# Designing a nanobody against a rosid protease inhibitor

The target was a protease inhibitor from rosids, or possibly one domain of it: MTRNQLGPSQLADPSQLAETLIETKSEGKRSLKVTNCKGKSSWPELIGVKGTVAEATIERENPLVDAIIVLEGTPVTRDFLCDRVRVWVNTDGIVTQIPHIG

The starting nanobody, numbered sequentially rather than by an antibody scheme, was: EVQLQASGGGLVQAGGSLRLSCAASGRTFRIKASAWFRQAPGKEREFVTAIRWKTGRTSYTDSVKGRFTISRDNAKNTVYLEMNSLKPEDTAVYYCATLDLYLNDLGDDESEYEYWGQGTQVTVSS

Modelled complex:
Amino acid sequence: MTRNQLGPSQLADPSQLAETLIETKSEGKRSLKVTNCKGKSSWPELIGVKGTVAEATIERENPLVDAIIVLEGTPVTRDFLCDRVRVWVNTDGIVTQIPHIG
Amino acid sequence: EVQLQASGGGLVQAGGSLRLSCAASGRTFRIKASAWFRQAPGKEREFVTAIRWKTGRTSYTDSVKGRFTISRDNAKNTVYLEMNSLKPEDTAVYYCATLDLYLNDLGDDESEYEYWGQGTQVTVSS
């Protein structure tokens, strides 16, 4: 059984915290101010870079994540993981969205 | 090139256990994930389980959750499949496979896997 970062607390889970911040702006900020994922979490400089280069750069700069190249339009799960960076690419393999942990 | 050697199959009674091994050699530094697929006679090959080498994250097809465990020993470039509570429906040739670049974050699409072992037979009798 894969028991991952989804396990012990609904609101302490990184996936739940991200959704809660988006959906519950009016709620208490203290319960939404929990721990962040470790290391660099966003790569705005990689837009327009080849996906394979971006993947390598991300994994070098944050050794705690897997960078996953995903073609735009591919259905993906709506969860949040601290050890995943999706690298969205167009049909030419070029990064089209800012890669970030999630 | 990556070469994969799967082993550990055999005949076991229902309810029994087996441990499969998949040893990788060659350019193993490129491996991002390993998976087990299986093919019963007359059926399409199906995803069983996968593990990411860097993070250790695993995924399982529903029919094996709670019974099968994938693990890795990166120092030995080897992936294992512990199979418990085996059922006759688990009878199949089990193939290990590796990929070096994800094109989908689920890891369950066999077309993403570049290197394949020759398979090892698992037979579960009632």

All structures and binding outcomes below were computed predictions, not measurements.

## 1. p.Lys32Arg, p.Lys54Phe and p.Asn104Arg

The predicted affinity of the mutant carrying p.Lys32Arg (CDR1), p.Lys54Phe (CDR2) and p.Asn104Arg (CDR3) came out behind that of the starting design. Neither design had a reliable binding pose, so contacts could not explain the difference.

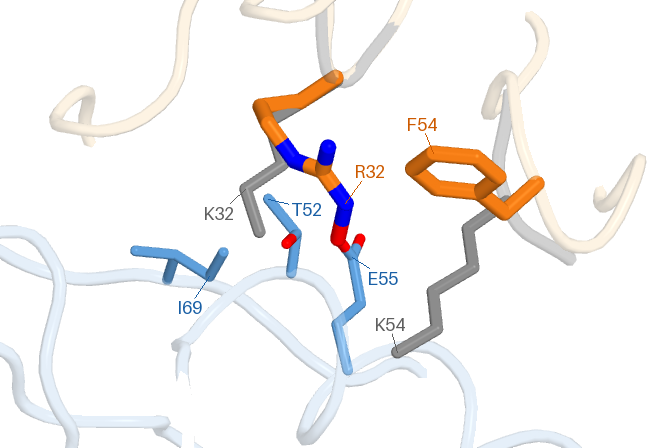
Binder changes p.Lys54Phe and p.Lys32Arg with target Thr52, Glu55 and Ile69, the old binder laid onto the new pose (old side chains gray, new ones orange, target residues blue). These views use one predicted model apiece and draw its polar contacts as dashes; some don't hold up in repeat predictions, and the text doesn't count them.

## 2. p.Lys32Ser, p.Arg57Lys and p.Leu103Tyr

A mutant with p.Lys32Ser, p.Arg57Lys (CDR2) and p.Leu103Tyr (CDR3) was set against the starting design, and its predicted binding was inferior. It had one less positive charge and a new aromatic ring, but its placement was again too uncertain to interpret.

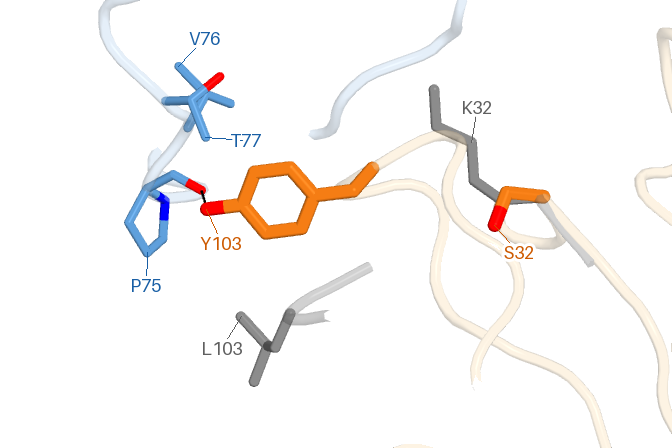
Binder changes p.Leu103Tyr and p.Lys32Ser with target Pro75, Val76 and Thr77, the old binder laid onto the new pose.

## 3. p.Lys54Ser

In the p.Lys54Ser mutant, predicted recognition of the target was poorer than in the starting design. With no dependable pose for either, the result suggested only that a long, positive side chain served better here than a short, neutral one.

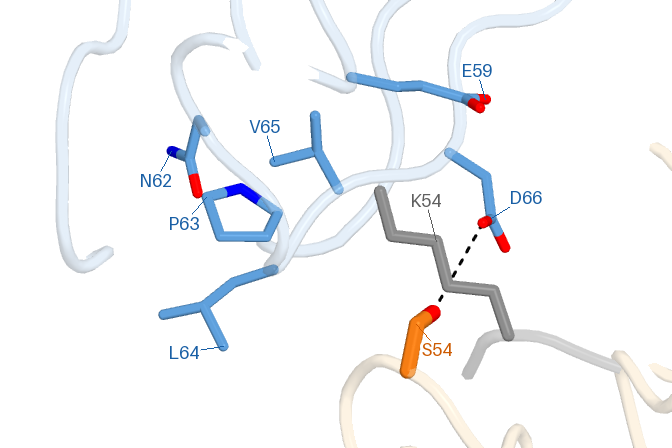
Binder change p.Lys54Ser with target Glu59 and Asn62 through Asp66.

## 4. p.Thr55Leu

Applied to the starting design, p.Thr55Leu in CDR2 favored binding in the prediction. A credible pose emerged, with the binder's Leu55 resting against the target's Val65, Asp66 and Asp83. Leucine is longer and more hydrophobic than threonine, and it probably helped seat the loop by covering the valine and the carbon portions of the aspartates. This mutant became the best design so far.

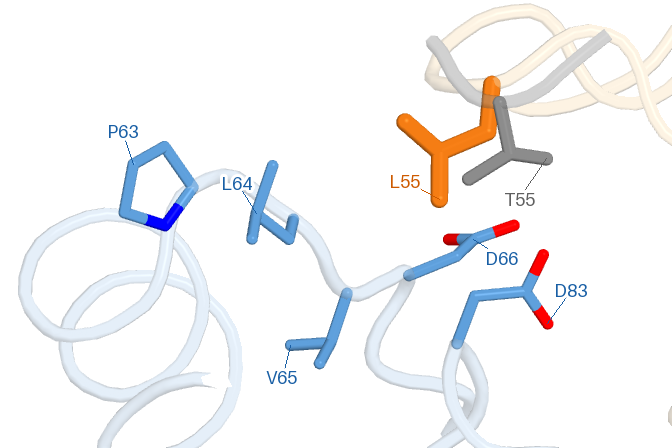
Binder change p.Thr55Leu with target Pro63 through Asp66 and Asp83.

## 5. p.Arg52Tyr, p.Tyr102Phe and p.Leu103Ala

Under p.Arg52Tyr (CDR2) with p.Tyr102Phe and p.Leu103Ala (CDR3), predicted affinity fell far below that of the best design so far. The binder's Arg52 had lain against target Asp66 and Ile68, forming a salt bridge with the aspartate. Its Tyr102 had covered target Ile68 and Ile69, while Leu103 had only grazed Ile69, Val70, Leu71 and Thr74. The mutant had no reliable pose. Tyrosine could not replace the arginine's charge, a plausible cause, although the three changes were not separated.

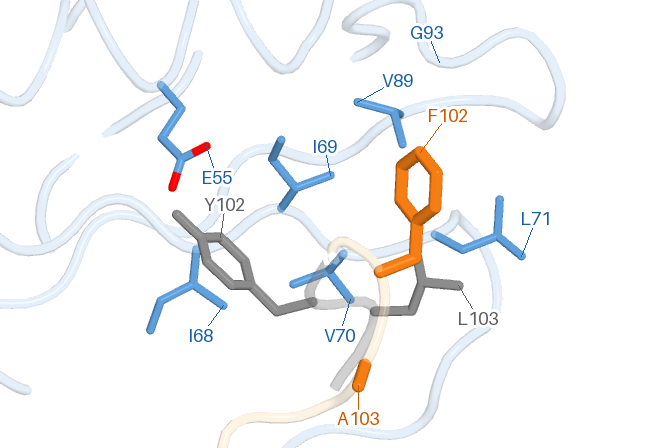
Binder changes p.Tyr102Phe and p.Leu103Ala with target Glu55, Ile68 through Leu71, Val89 and Gly93.

## 6. p.Asp100Glu, p.Tyr102Phe and p.Leu106Tyr

A mutant with the CDR3 changes p.Asp100Glu, p.Tyr102Phe and p.Leu106Tyr was built from the best design so far, and it was predicted to be the weaker binder. The binder's Phe102 still covered target Ile68, but met Ile69 through a backbone-to-backbone hydrogen bond instead of packing. Binder position 106 leaned on target Thr77 as before, position 100 remained without a lasting contact, and Leu55 additionally reached target Leu64. These modest exchanges did not clearly explain the decline.

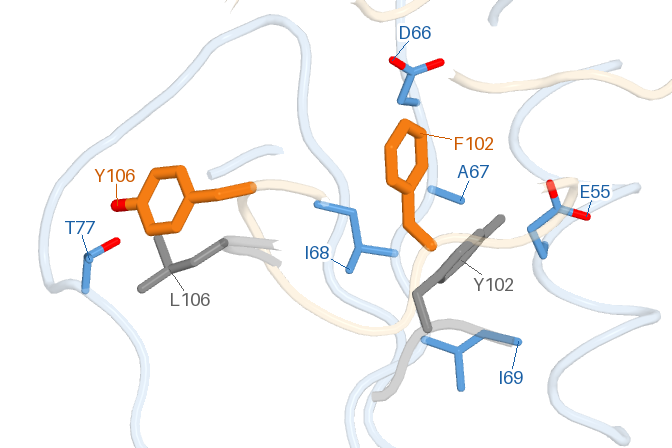
Binder changes p.Tyr102Phe and p.Leu106Tyr with target Glu55, Asp66 through Ile69 and Thr77.

## 7. p.Arg52Val, p.Leu55Pro and p.Tyr102Phe

The predicted affinity of the mutant combining p.Arg52Val, p.Leu55Pro and p.Tyr102Phe came out far behind that of the best design so far. No trustworthy pose remained. Valine could not form a salt bridge with target Asp66, and proline both lacked leucine's reach and constrained the backbone. Since Phe102 had been compatible with a pose in mutant 6, the CDR2 changes were the likelier causes.

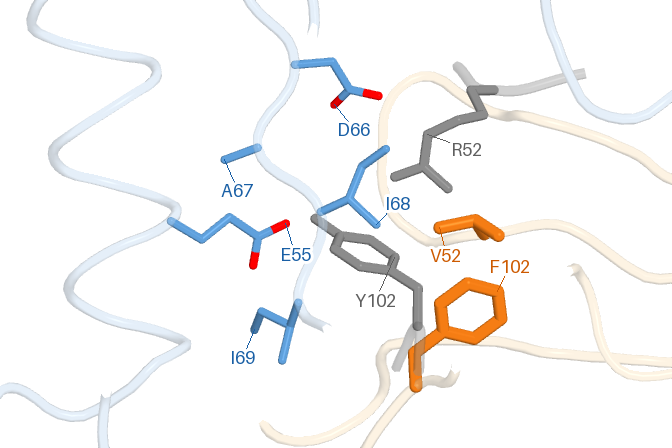
Binder changes p.Tyr102Phe and p.Arg52Val with target Glu55 and Asp66 through Ile69.

## 8. p.Leu55Ala, p.Tyr102Leu and p.Asn104Thr

The mutant with p.Leu55Ala, p.Tyr102Leu and p.Asn104Thr was set against the best design so far, and its modelled binding was inferior. Its position on the target became uncertain. The binder's Asn104 had only brushed target Ile69, whereas Leu55 and Tyr102 had both made firm packing contacts. Shrinking those two side chains may have removed needed surface, but their separate effects were unknown.

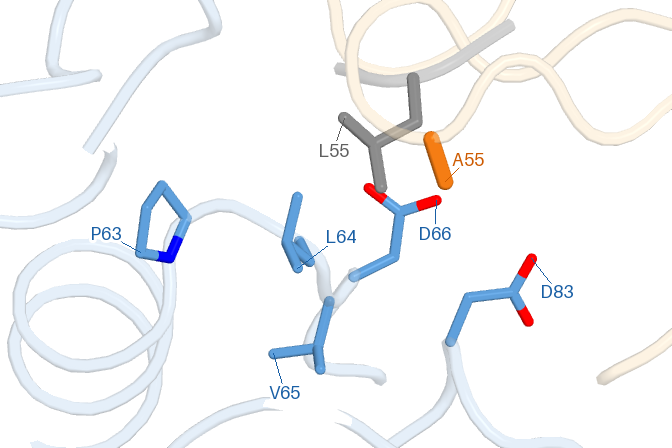
Binder change p.Leu55Ala with target Pro63 through Asp66 and Asp83.

## 9. p.Lys54Ala

In the p.Lys54Ala mutant, predicted recognition was far poorer than in the best design so far. The binder's Lys54 had lain against target Glu59 and Asp66, forming a salt bridge with the helical Glu59 and a hydrogen bond to the backbone of Val65. Alanine's methyl group could supply neither bond, and the pose became unreliable. This single change implicated the lysine as an anchor.

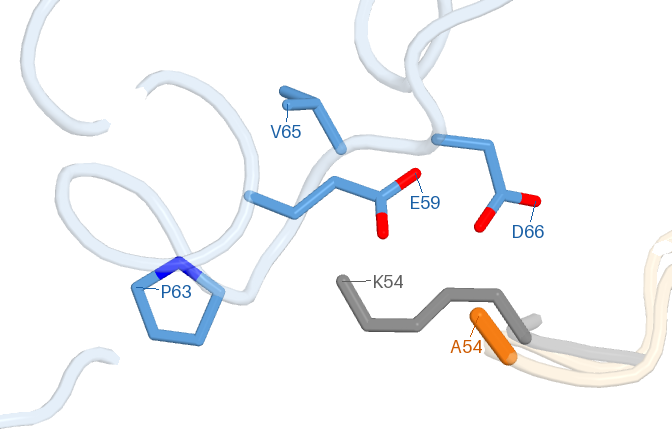
Binder change p.Lys54Ala with target Glu59, Pro63, Val65 and Asp66.

## 10. p.Lys54Asn

Applied to the best design so far, p.Lys54Asn disfavored binding in the prediction. Again no dependable pose was found. Asparagine can donate hydrogen bonds, but it is short and neutral, so polarity alone apparently could not replace the lysine's reach and its charge pairing with target Glu59.

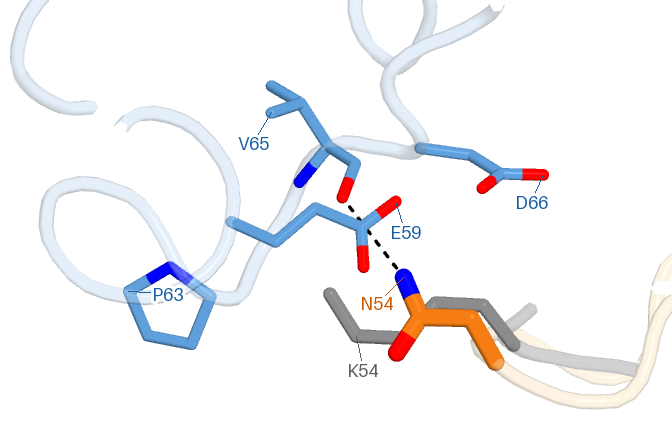
Binder change p.Lys54Asn with target Glu59, Pro63, Val65 and Asp66.

## 11. p.Arg52Trp, p.Leu55Ile and p.Tyr102Val

Under p.Arg52Trp, p.Leu55Ile and p.Tyr102Val, expected affinity went down sharply relative to the best design so far. The mutant could not be placed with confidence. Tryptophan offered no charge to target Asp66, isoleucine branched closer to the backbone than leucine, and valine had less surface than tyrosine for target Ile68 and Ile69. Any of these could have contributed.

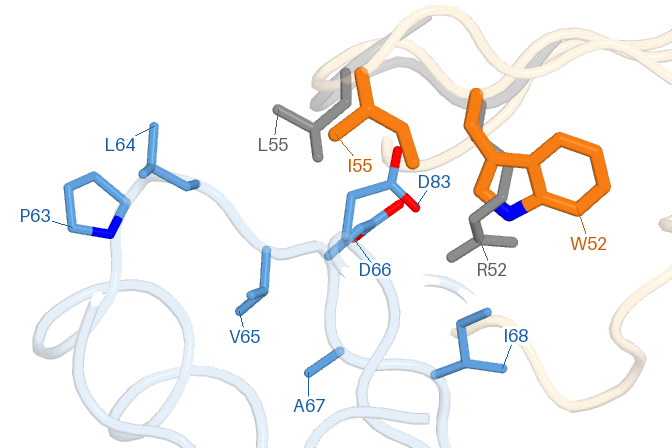
Binder changes p.Leu55Ile and p.Arg52Trp with target Pro63 through Ile68 and Asp83.

## 12. p.Phe29Ser, p.Leu99Gln and p.Leu103Phe

A mutant with p.Phe29Ser (CDR1), p.Leu99Gln and p.Leu103Phe (both CDR3) was built from the best design so far, and it was predicted to be much the stronger binder. Where the binder's Leu103 had only skimmed the target, Phe103 lay against Ile68 and formed a backbone-to-backbone hydrogen bond with Ile69. The binder's Tyr102 gained packing on target Leu71, and its Asp105 on Thr77, while Arg52 gave up its contact with Ile68.

A broad aromatic ring plausibly suited this hydrophobic strand. However, the change was not isolated, and binder positions 29 and 99, though without stable target contacts before or after, might have influenced loop shape. All three changes joined Leu55 in the new best design so far.

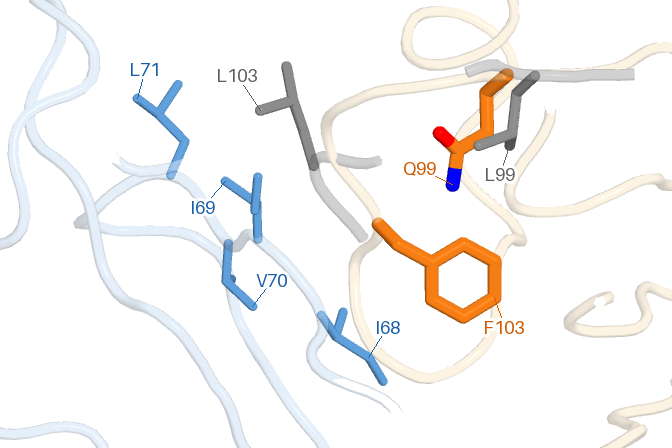
Binder changes p.Leu103Phe and p.Leu99Gln with target Ile68 through Leu71.

## 13. p.Arg57Tyr

The predicted affinity of the p.Arg57Tyr mutant came out far behind that of the best design so far. The binder's Arg57 had rested on target Leu81 and formed a salt bridge with Asp83, both in a loop. With tyrosine, no reliable pose survived. A ring might cover the leucine but could not balance the aspartate's charge, which suggested that the salt bridge mattered.

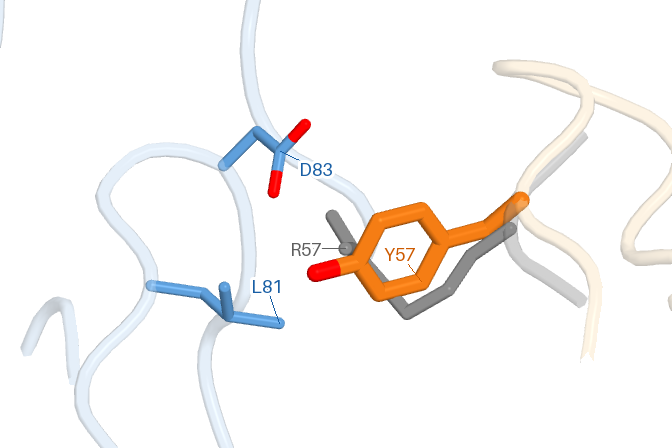
Binder change p.Arg57Tyr with target Leu81 and Asp83.

## 14. p.Asp105Thr

The p.Asp105Thr mutant was set against the best design so far, and its computed binding was far inferior. The binder's Asp105 had nestled against target Val76 and Thr77, hydrogen-bonded to the backbone and side chain of Thr77, and formed salt bridges with Arg84 and Arg86. Thr105 only brushed target Ile68, Val70, Pro75 and Val76.

The pose shifted, and the binder's Tyr102 lost its packing on target Ile69 and Leu71, as did Phe103 on Ile68. A new salt bridge from binder Lys32 to target Glu59 did not compensate. The carboxylate had apparently held much of CDR3 in place.

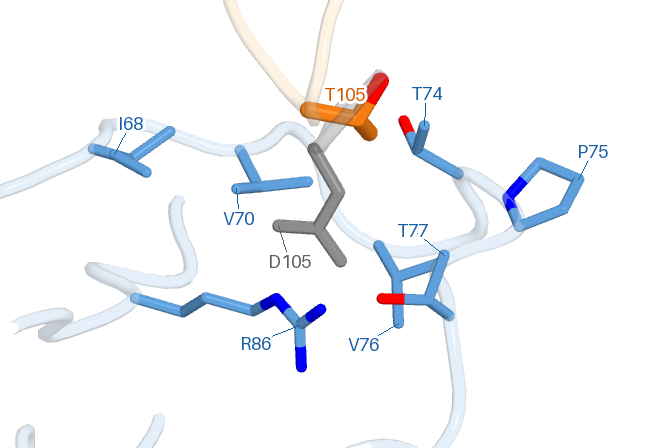
Binder change p.Asp105Thr with target Ile68, Val70, Thr74 through Thr77 and Arg86.

## 15. p.Lys54Leu

In the p.Lys54Leu mutant, modelled recognition was far poorer than in the best design so far. The binder's Lys54 had packed against target Glu59, Val65 and Asp66, with a salt bridge to Glu59 and hydrogen bonds to the backbones of Pro63 and Val65. Leucine retained only the packing on Asp66.

The binder's Lys32 paired with target Glu59 instead, but CDR3 loosened: Tyr102 left target Leu71, Phe103 left Ile68, and Asp105 lost its hydrogen bond to the Thr77 backbone. Taken with the other replacements at position 54, this suggested that the site needed a positive group on a long side chain.

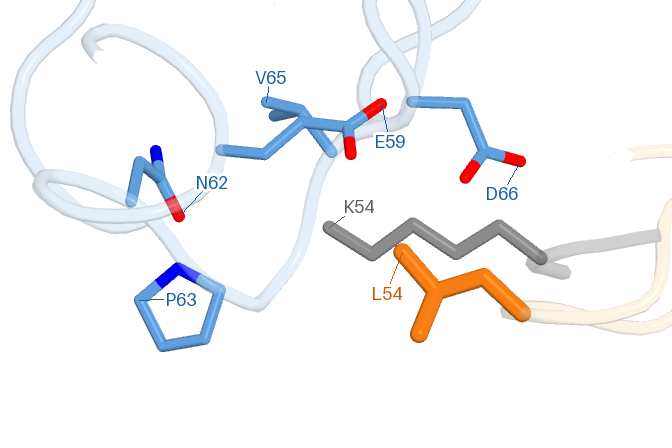
Binder change p.Lys54Leu with target Glu59, Asn62, Pro63, Val65 and Asp66.

## 16. p.Leu101Ala, p.Tyr102Thr and p.Asn104Ser

Applied together to the best design so far, the CDR3 changes p.Leu101Ala, p.Tyr102Thr and p.Asn104Ser strongly disfavored binding in the prediction. The binder's Leu101 had covered target Ile69, but alanine made no lasting contact. Thr102 hydrogen-bonded to the backbone of target Ile69 in place of tyrosine's packing on Ile69 and Leu71, and position 104 remained peripheral. The binder's Phe103 also left target Ile68, and Asp105 lost its Thr77 packing and Arg84 salt bridge. Together, the smaller side chains probably left too little hydrophobic surface to steady the loop.

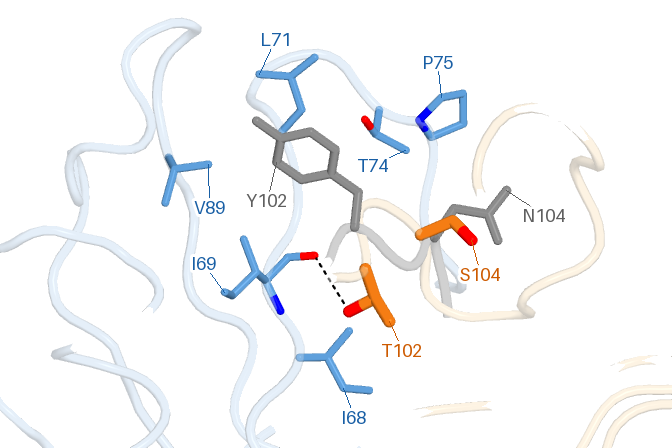
Binder changes p.Tyr102Thr and p.Asn104Ser with target Ile68, Ile69, Leu71, Thr74, Pro75 and Val89.

## What the predictions favored

The best design overall was mutant 12, carrying p.Phe29Ser, p.Thr55Leu, p.Leu99Gln and p.Leu103Phe. It had a confidently modelled interface and far better predicted binding than the starting design.

Its sequence was: EVQLQASGGGLVQAGGSLRLSCAASGRTSRIKASAWFRQAPGKEREFVTAIRWKLGRTSYTDSVKGRFTISRDNAKNTVYLEMNSLKPEDTAVYYCATQDLYFNDLGDDESEYEYWGQGTQVTVSS

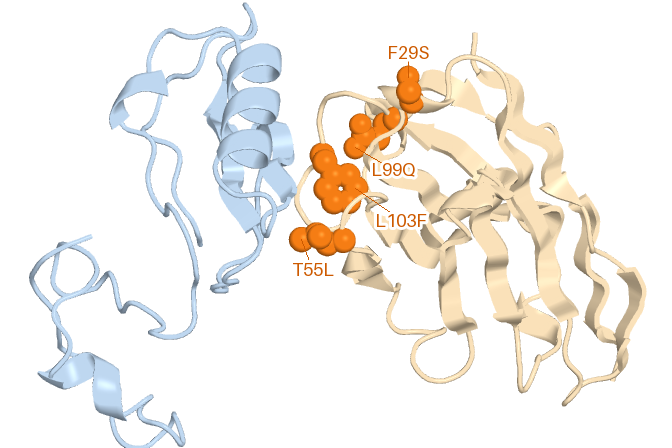
The whole final complex, with the target pale blue, the binder pale orange and the side chains that differ from the start as orange spheres.

The predictions favored long, positive binder side chains facing the target's acidic residues: Lys54 at Glu59, Arg57 at Asp83 and, with less direct evidence, Arg52 at Asp66. The binder's Lys32 also paired with target Glu55. Within CDR2, leucine at position 55 was favored beside target Val65.

In CDR3, the predictions favored large hydrophobic or aromatic side chains, Leu101, Tyr102 and Phe103, over the target's Ile68, Ile69 and Leu71. They also favored an acidic residue at binder position 105, engaging target Thr77, Arg84 and Arg86, with the binder's Leu106 resting alongside on Thr77.

The changes to avoid, by these predictions, were removing the charge at binder position 54, 57 or 105, and combinations that replaced Arg52 or shrank the side chains covering the target's hydrophobic strand.